Interviewer: The target is the hydrogenase transcriptional regulatory protein hupR1 from Alteromonadales, possibly just one domain of it: MAHILLVDDEPEVTNAIARLLRKDYAITKCSEPENALEIVKQNDIDLVLSDIRMPVIDGVELLSQVKAYDPDIGRVLLSGYSDMELCQRAITDDIASIILAKPWDNFELKNVLRLVLNARKLQKENTELRQKLNQLSLTSQ

The starting design is an 83-residue minibinder: MSFREEYTDGLFYNLFYYIYKLKNEKVSEEQKKMLALQVRIFIKRLLKSNDRDYIIEIAKKYGDKEEVEILIELLNKYRKELQ

Computed backbone of the complex, before any changes:
């Protein structure tokens, strides 16, 4: 079961999303954005869904740190409509792969998370296969 | 349904959801800009893995005639940007 980290300083938002997703995914909620990267490092997180406007660290900065730690972790931004320039930069720099707008549609959100998690699963399988091939090459030398 | 078919169908579903909102809803200028960004993201993903004729063929399963015509215009616009 895939494990999603929800990062938003508004607990009512993370609670609503968690209720929507808990039948399909393992969910960790984080209302203190400065702690999110440590949660990623100490757990097997498959995807981070982060709000963009948060105190201390914004969602673009957080997802940049997640990418630097493990670029295979899925990264999705949840954004208000007024943050267009930040969203464009995050997409251009591959900091986030998809943007969700607030307020969200429940089906839209579920489908985005499924798309990103399916892509991560395939990427992980390819990485493991390539590592096995490299190890066989080194062993045969 | 194969993994590729499931992934592609997910892209079409959200893409036509955003196109529908742009066509049929009274949205603010900020909402239009965000929807346009979302549409561009999904079209680029489709074009990386599929040719234009295939995209149009499958799109007829998801949108009405007017929505498919909107998609065709957007595909032409963004295909030039990818080249």
């Amino acid at each position: 079961m895939a494990h999603i980290l929800l990062v938003d300083d508004e607990p009512e938002v993370t609670n609503a999303i968690a209720r929507l997703l808990r039948k399909d995914y393992a969910i960790t909620k984080c209302s203190e954005p400065e702690n999110a990267l440590e949660i990623v490092k100490q757990n097997d997180i498959d995807l981070v869904l982060s709000d963009i406007r948060m105190p201390v660290i914004d969602g673009v900065e957080l997802l940049s740190q997640v990418k630097a730690y493990d670029p295979d972790i899925g990264r999705v931004l949840l954004s208000g409509y007024s943050d267009m320039e930040l969203c464009q930069r995050a997409i251009t720099d591959d900091i986030a792969s998809i943007i969700l707008a607030k307020p969200w549609d429940n089906f839209e959100l579920k489908n985005v998370l499924r798309l990103v998690l399916n892509a991560r699963k395939l990427q992980k399988e390819n990485t493991e296969l390539r590592q096995k091939l490299n190890q066989l090459s080194l062993t045969s030398q | 349904m194969s993994f590729r078919e499931e992934y592609t169908d997910g892209l079409f579903y959200n893409l036509f959801y955003y196109i529908y909102k742009l066509k049929n809803e009274k949205v603010s200028e900020e909402q239009k800009k965000m929807l346009a960004l979302q549409v561009r993201i999904f079209i680029k993903r489709l074009l990386k893995s599929n040719d234009r004729d295939y995209i149009i063929e499958i799109a007829k399963k998801y949108g009405d005639k007017e929505e498919v015509e909107i998609l065709i215009e957007l595909l032409n616009k963004y295909r030039k940007e990818l080249q």

Where do they meet?

Designer: Binder helix 1 lies along the target helix running from F107 to E125. Binder helix 2 covers the target's loop residue Y81, the helix from M84 to I91, and the stretch from S97 to I99. These structures and all the binding effects, however believable, are computed and not measured.

Interviewer: What happens with F3→M + Y7→L + Q31→I?

Designer: In the parent, the best design so far, F3 rests on target N118 and L122, Y7 on L115, and Q31 on Y81. By the model, this variant is much less likely to bind. It finds no reliable pose, and the mutations' separate effects can't be told apart.

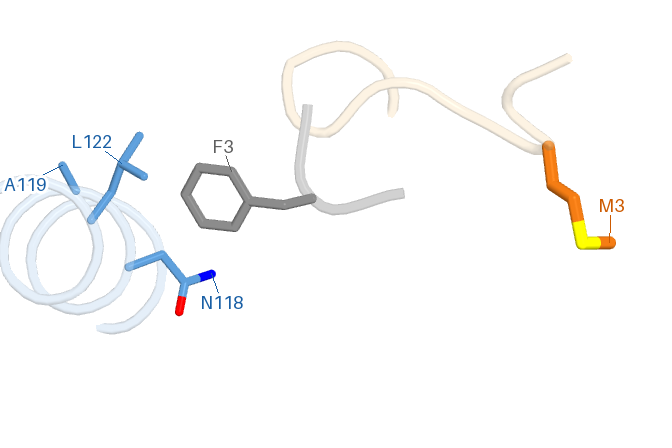
F3→M laid onto the parent's pose near target N118, A119 and L122, with the old side chain gray, the new one orange and target residues blue. Dashes in these pictures mark polar contacts in a single prediction; the text counts only contacts that most of the models share.

Interviewer: And L37→Y, in helix 2?

Designer: L37 sits against target M84, C87 and Q88. Tyrosine makes predicted binding less likely. The ring keeps M84 and Q88 but loses C87, so it may be too bulky to settle where leucine does. Elsewhere, binder Y17 gains a hydrogen bond to target D105, while F3 loses target N118.

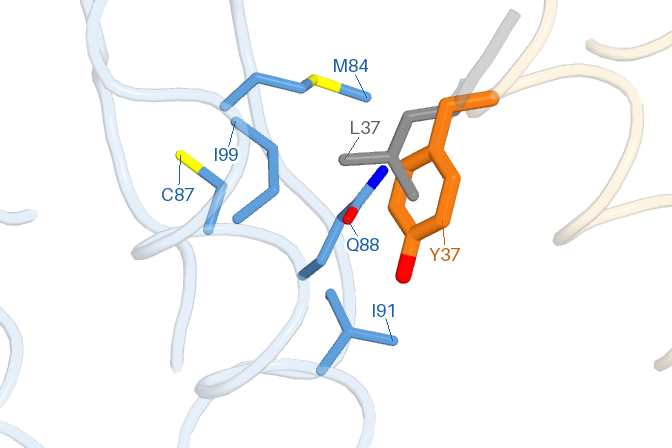
L37→Y with target M84, C87, Q88, I91 and I99.

Interviewer: What about the binder's E81→L?

Designer: That glutamate is in helix 4 and has no lasting contact with the target. The model rates the variant less likely to bind. Leucine makes no lasting contact either, but binder E6 loses its salt bridge to target R114, and L37 loses target C87. Any effect is presumably indirect.

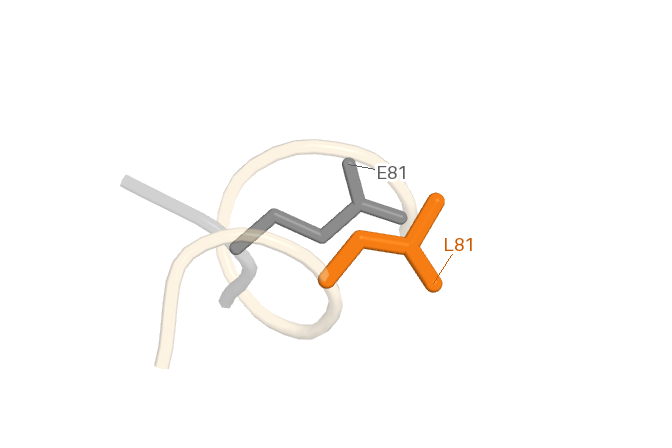
The binder's E81→L, with no target residue close enough to draw.

Interviewer: How does Y13→E fare?

Designer: Y13, in helix 1, leans on target F107. With glutamate the design is more likely to bind, by the model, and it becomes the parent. E13 only grazes target N111, so new contacts don't explain the gain. The ring's contact with F107 appears dispensable.

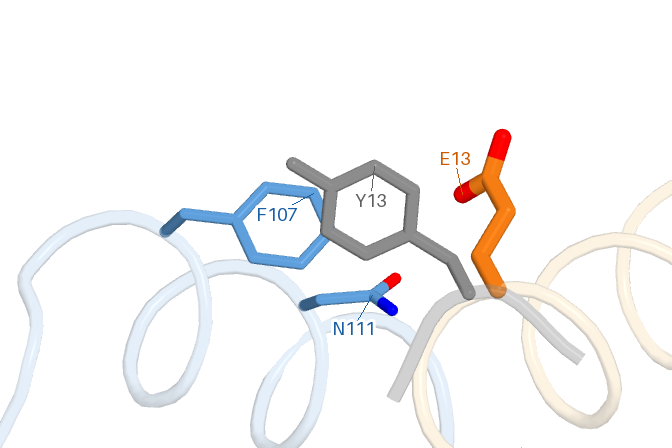
Y13→E with target F107 and N111.

Interviewer: What does Q31→L do?

Designer: Q31, in helix 2, lies against target Y81. The modelled chance of binding falls sharply, and no dependable pose emerges. Leucine might seem a natural partner for a ring, but this spot may need a polar tip or an unbranched stem. That also casts suspicion on the earlier isoleucine here.

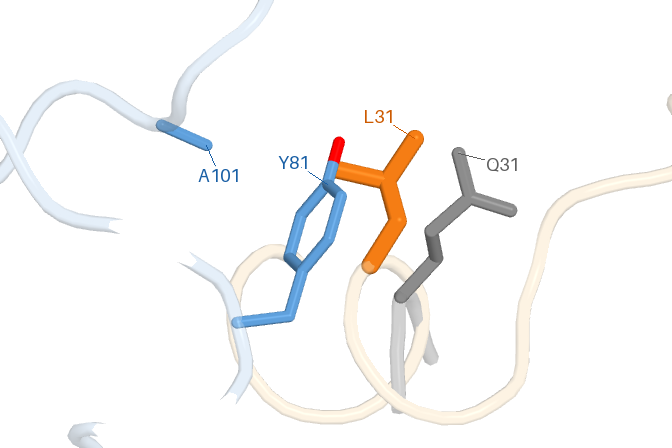
Q31→L laid onto the parent's pose, with target Y81 and A101.

Interviewer: Take L11→F + E30→K + L37→R.

Designer: L11 touches target L115, E30 just brushes Y81, and L37 meets M84, C87 and Q88. Together the mutations leave the design far less likely to bind in the model, with no trustworthy placement. Arginine would bring a charge to a largely nonpolar patch, and phenylalanine could crowd target L115, but neither is tested alone.

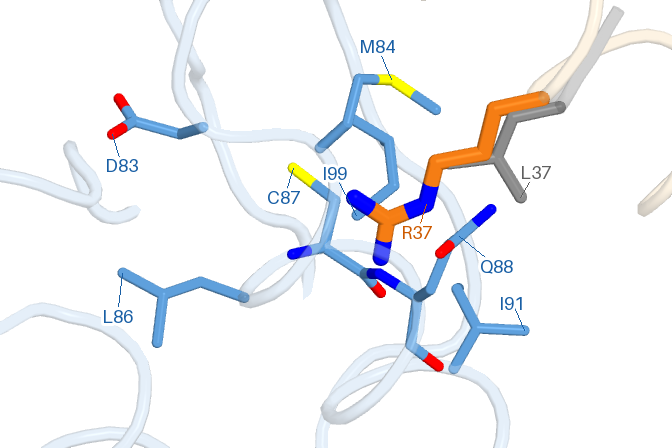
L37→R laid onto the parent's pose, with nearby target residues including M84, C87, Q88 and I91.

Interviewer: What comes of Y18→T?

Designer: Y18, in helix 1, both lies against target E108 and hydrogen-bonds to it. Binding becomes much less likely, by the model, and the pose is uncertain. Threonine keeps a hydroxyl, but probably cannot reach the carboxylate or replace the ring's surface.

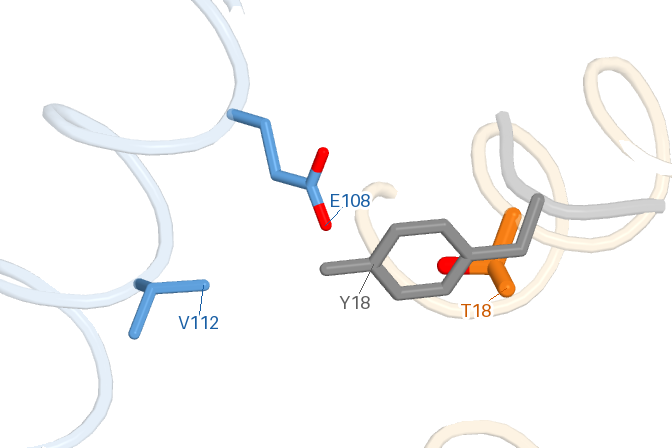
Y18→T with target E108 and V112.

Interviewer: And R4→K?

Designer: R4, near the start of helix 1, touches target L122. The variant is about as likely to bind as the parent, by the model, so the parent stays. Lysine holds no steady contact, which suggests that arginine's contributes little.

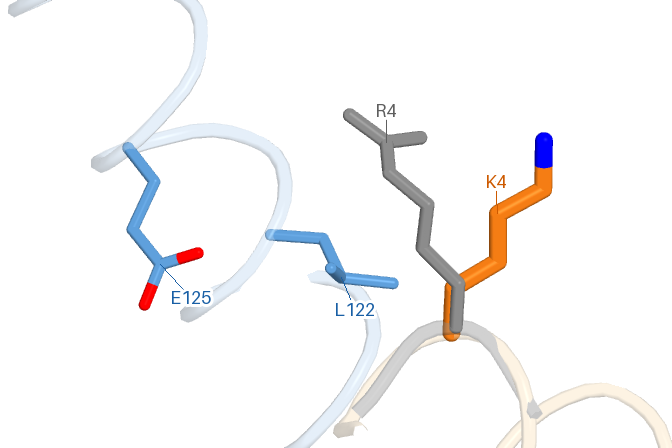
R4→K with target L122 and E125.

Interviewer: How about E6→F?

Designer: In this parent, E6 only skims target R114 and N118. The prediction is a design less likely to bind. Phenylalanine does settle against R114, while binder F3 trades target K121 for N118. Removing a negative charge beside an arginine, and leaving a greasy ring at the rim, may cost more than the contact returns.

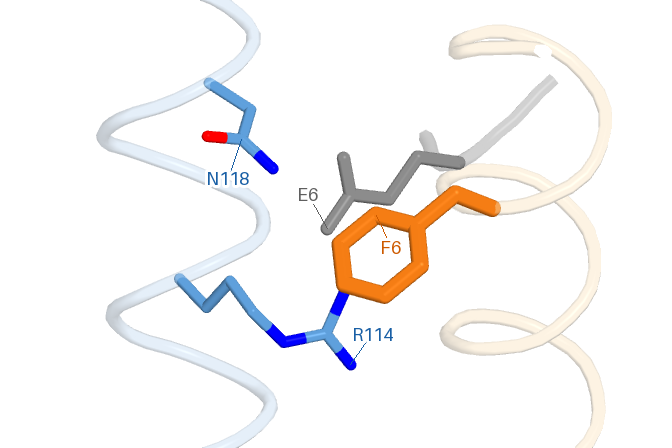
E6→F with target R114 and N118.

Interviewer: What of R4→K + Y7→Q + Y17→P?

Designer: R4 touches target L122, Y7 covers L115 and A119, and Y17 spans D105, F107 and E108. The modelled likelihood of binding is essentially unchanged, and the parent is kept. K4 and P17 make no lasting contacts, while Q7 stays against target L115 and hydrogen-bonds to its backbone. Binder R45 also loses its bond to the backbone of target S97. Proline usually disturbs a helix, so either position 17 is forgiving or Q7 compensates.

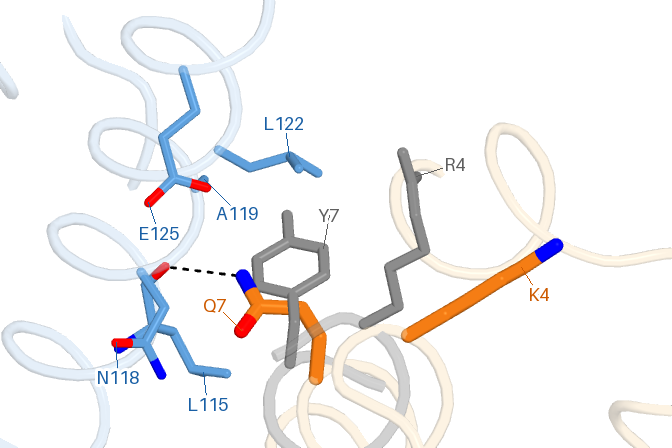
Y7→Q and R4→K with target L115, N118, A119, L122 and E125.

Interviewer: What does the model make of M34→S?

Designer: M34 reaches from helix 2 in among target Y81, M84 and I99. It finds the serine variant much less likely to bind and cannot place it reliably. A small polar side chain probably leaves that hydrophobic hollow unfilled.

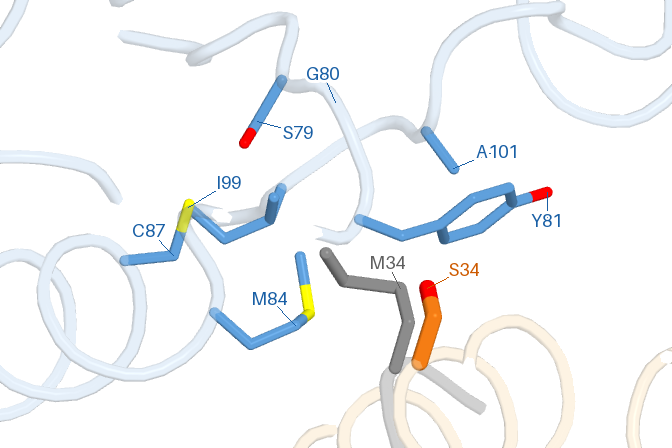
M34→S with surrounding target residues including Y81, M84 and I99.

Interviewer: And L11→M + Q31→L + M34→Q?

Designer: L11 contacts target L115, Q31 contacts Y81, and M34 contacts Y81, M84 and I99. Predicted binding is far less likely, with no settled pose. Q31→L does that by itself, so we learn little about the other mutations.

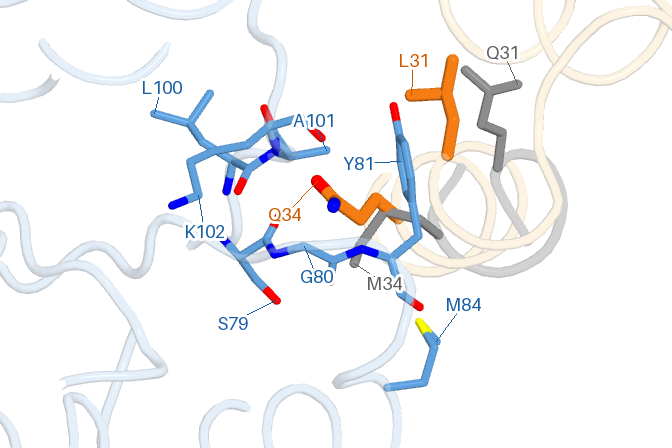
M34→Q and Q31→L laid onto the parent's pose, with target residues including Y81, M84 and A101.

Interviewer: What happens with F3→L?

Designer: F3 now rests on target K121 and L122. Leucine makes the design more likely to bind, by the model, and is carried forward. L3 keeps those partners and adds N118, while binder K33 picks up target M84. The smaller side chain may nest more easily between turns of the target helix.

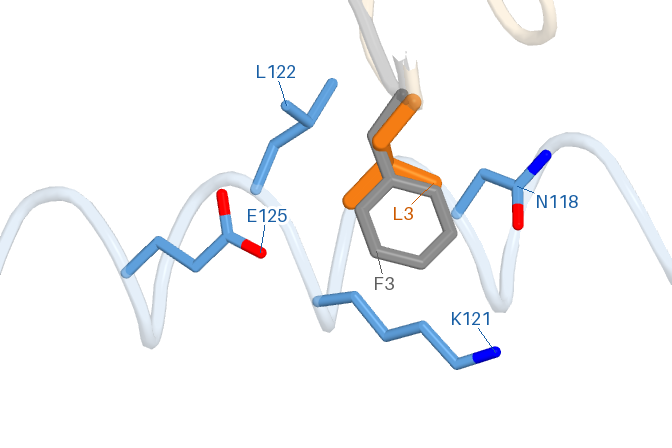
F3→L with target N118, K121, L122 and E125.

Interviewer: How does Q31→E compare?

Designer: Q31 still lies against target Y81. The model sees binding as neither more nor less likely, so glutamine stays. Glutamate keeps the contact and adds a hydrogen bond to Y81. Set beside leucine, this suggests that the position suits a polar side chain of glutamine's shape.

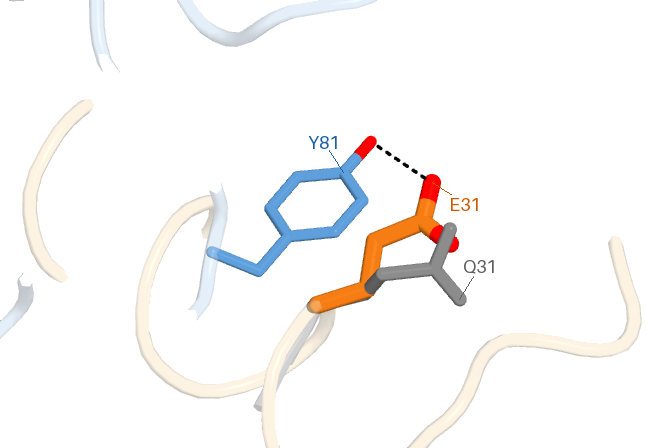
Q31→E with target Y81.

Interviewer: What about N14→L + Y17→F + N24→Y?

Designer: All are in helix 1. In this parent, N14 touches target L115, Y17 touches D105 and E108, and N24 has no regular partner. This variant is more likely to bind, by the model, and takes over as parent. L14 reaches target N111 and V112 as well as L115, F17 adds F107, and Y24 stays out of steady contact. Fuller nonpolar coverage of the target helix is a plausible reason, though no single mutation can be credited.

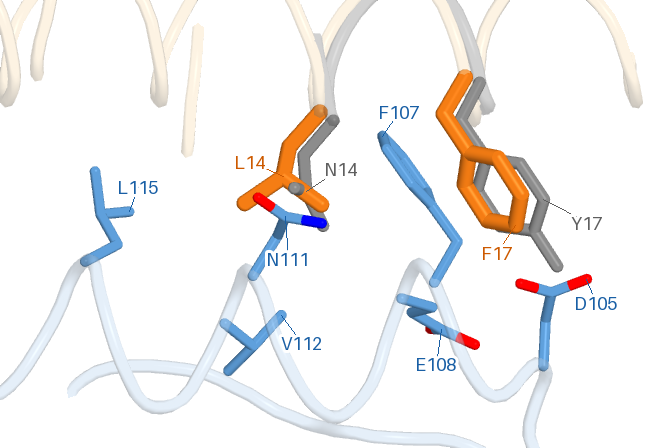
N14→L and Y17→F with target D105, F107, E108, N111, V112 and L115.

Interviewer: And Q31→E on this parent?

Designer: The glutamine's partner is again target Y81. The predicted chance of binding holds level, and the mutation is not kept. The hydrogen bond to Y81 reappears, perhaps only repaying the cost of drawing a charged group away from water.

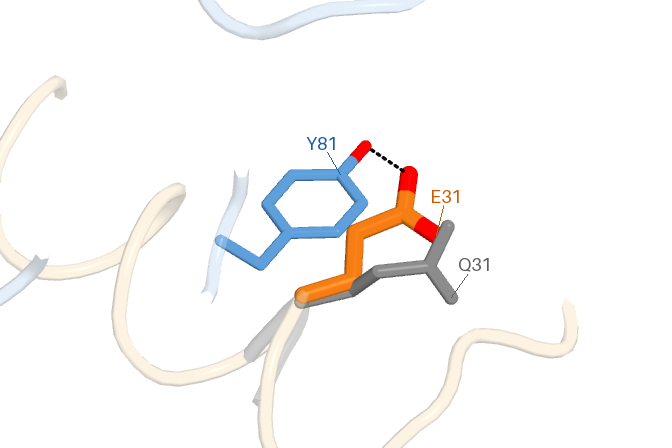
Q31→E beside target Y81.

Interviewer: What does E30→K do alone?

Designer: E30, in helix 2, makes only glancing contact with target Y81. Binding is about equally likely in the model, so the parent stands. Lysine hydrogen-bonds to target S82, and this edge position seems to accept either charge. That points toward L11→F or L37→R as the trouble in the earlier combination, although the parent differs.

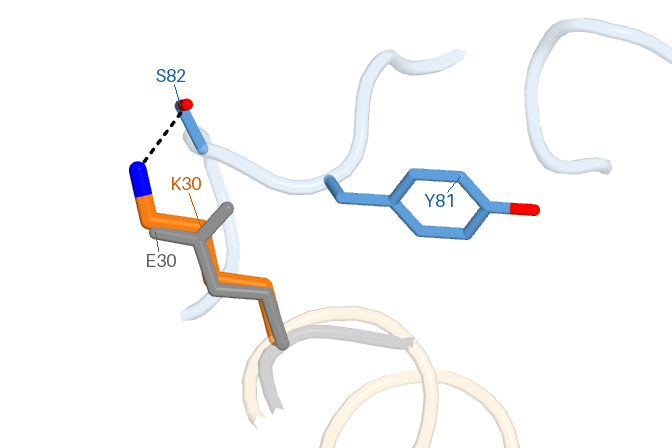
E30→K with target Y81 and S82.

Interviewer: And I41→Y?

Designer: I41, in helix 2, sits against target I91. By the model, tyrosine leaves the design less likely to bind. The ring lies on target S97 and I98 instead, and binder R45 loses its contact with S97, backbone hydrogen bond included. The larger side chain probably displaces the arginine while abandoning a good hydrophobic partner.

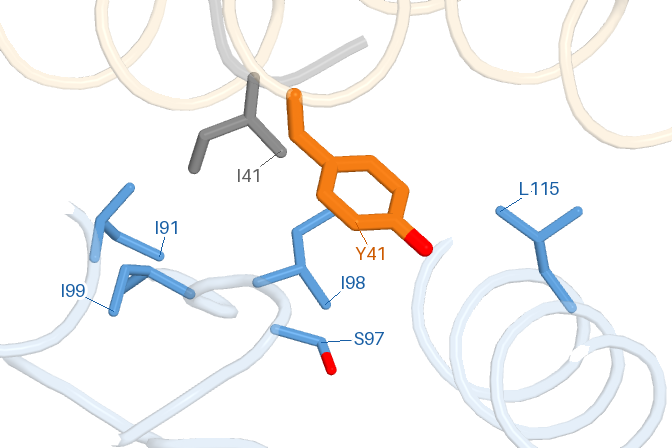
I41→Y with target I91, S97, I98, I99 and L115.

Interviewer: Which design comes out best overall?

Designer: The one carrying F3→L + Y13→E + N14→L + Y17→F + N24→Y. It has a confidently modelled interface and is predicted to be far more likely to bind than the start.

Its sequence is: MSLREEYTDGLFELLFFYIYKLKYEKVSEEQKKMLALQVRIFIKRLLKSNDRDYIIEIAKKYGDKEEVEILIELLNKYRKELQ

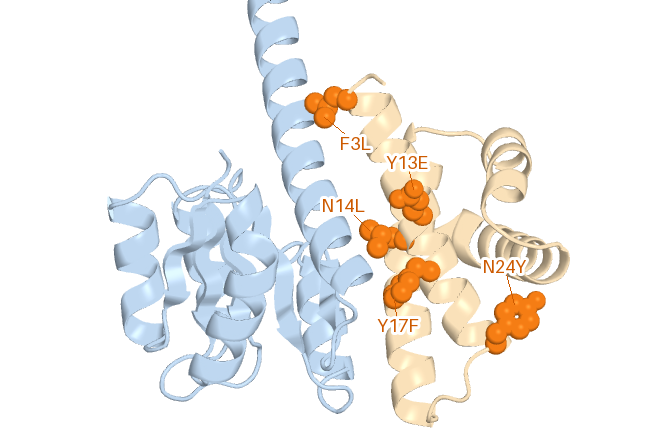
The final complex, with the target pale blue, the binder pale orange and side chains that differ from the start as orange spheres.

Interviewer: So what does this target want from a binder?

Designer: The predictions favor nonpolar side chains along helix 1. Binder L3 meets target N118, K121 and L122, while Y7, L11 and L14 gather around target L115 and F17 rests by target F107, though L14 and F17 are supported only as part of a combination. Binder position 18 appears to need tyrosine's reach to target E108. Glutamate is preferred to tyrosine at 13 and to phenylalanine at 6.

On helix 2, they favor a long hydrophobic M34 among target Y81, M84 and I99, aliphatic L37 and I41 against the target's M84 to I91 helix, and glutamine or glutamate at 31 beside target Y81. Binder F42 covers target I98 and L115, and Q38 and R45 hydrogen-bond to the backbone of target I99 and S97, but those positions are never varied. Binder positions 4 and 30 allow some freedom.

The predictions argue against short polar replacements at binder positions 18 and 34, leucine at 31, tyrosine at 37 or 41, and leucine at 81, even though it lies away from the interface.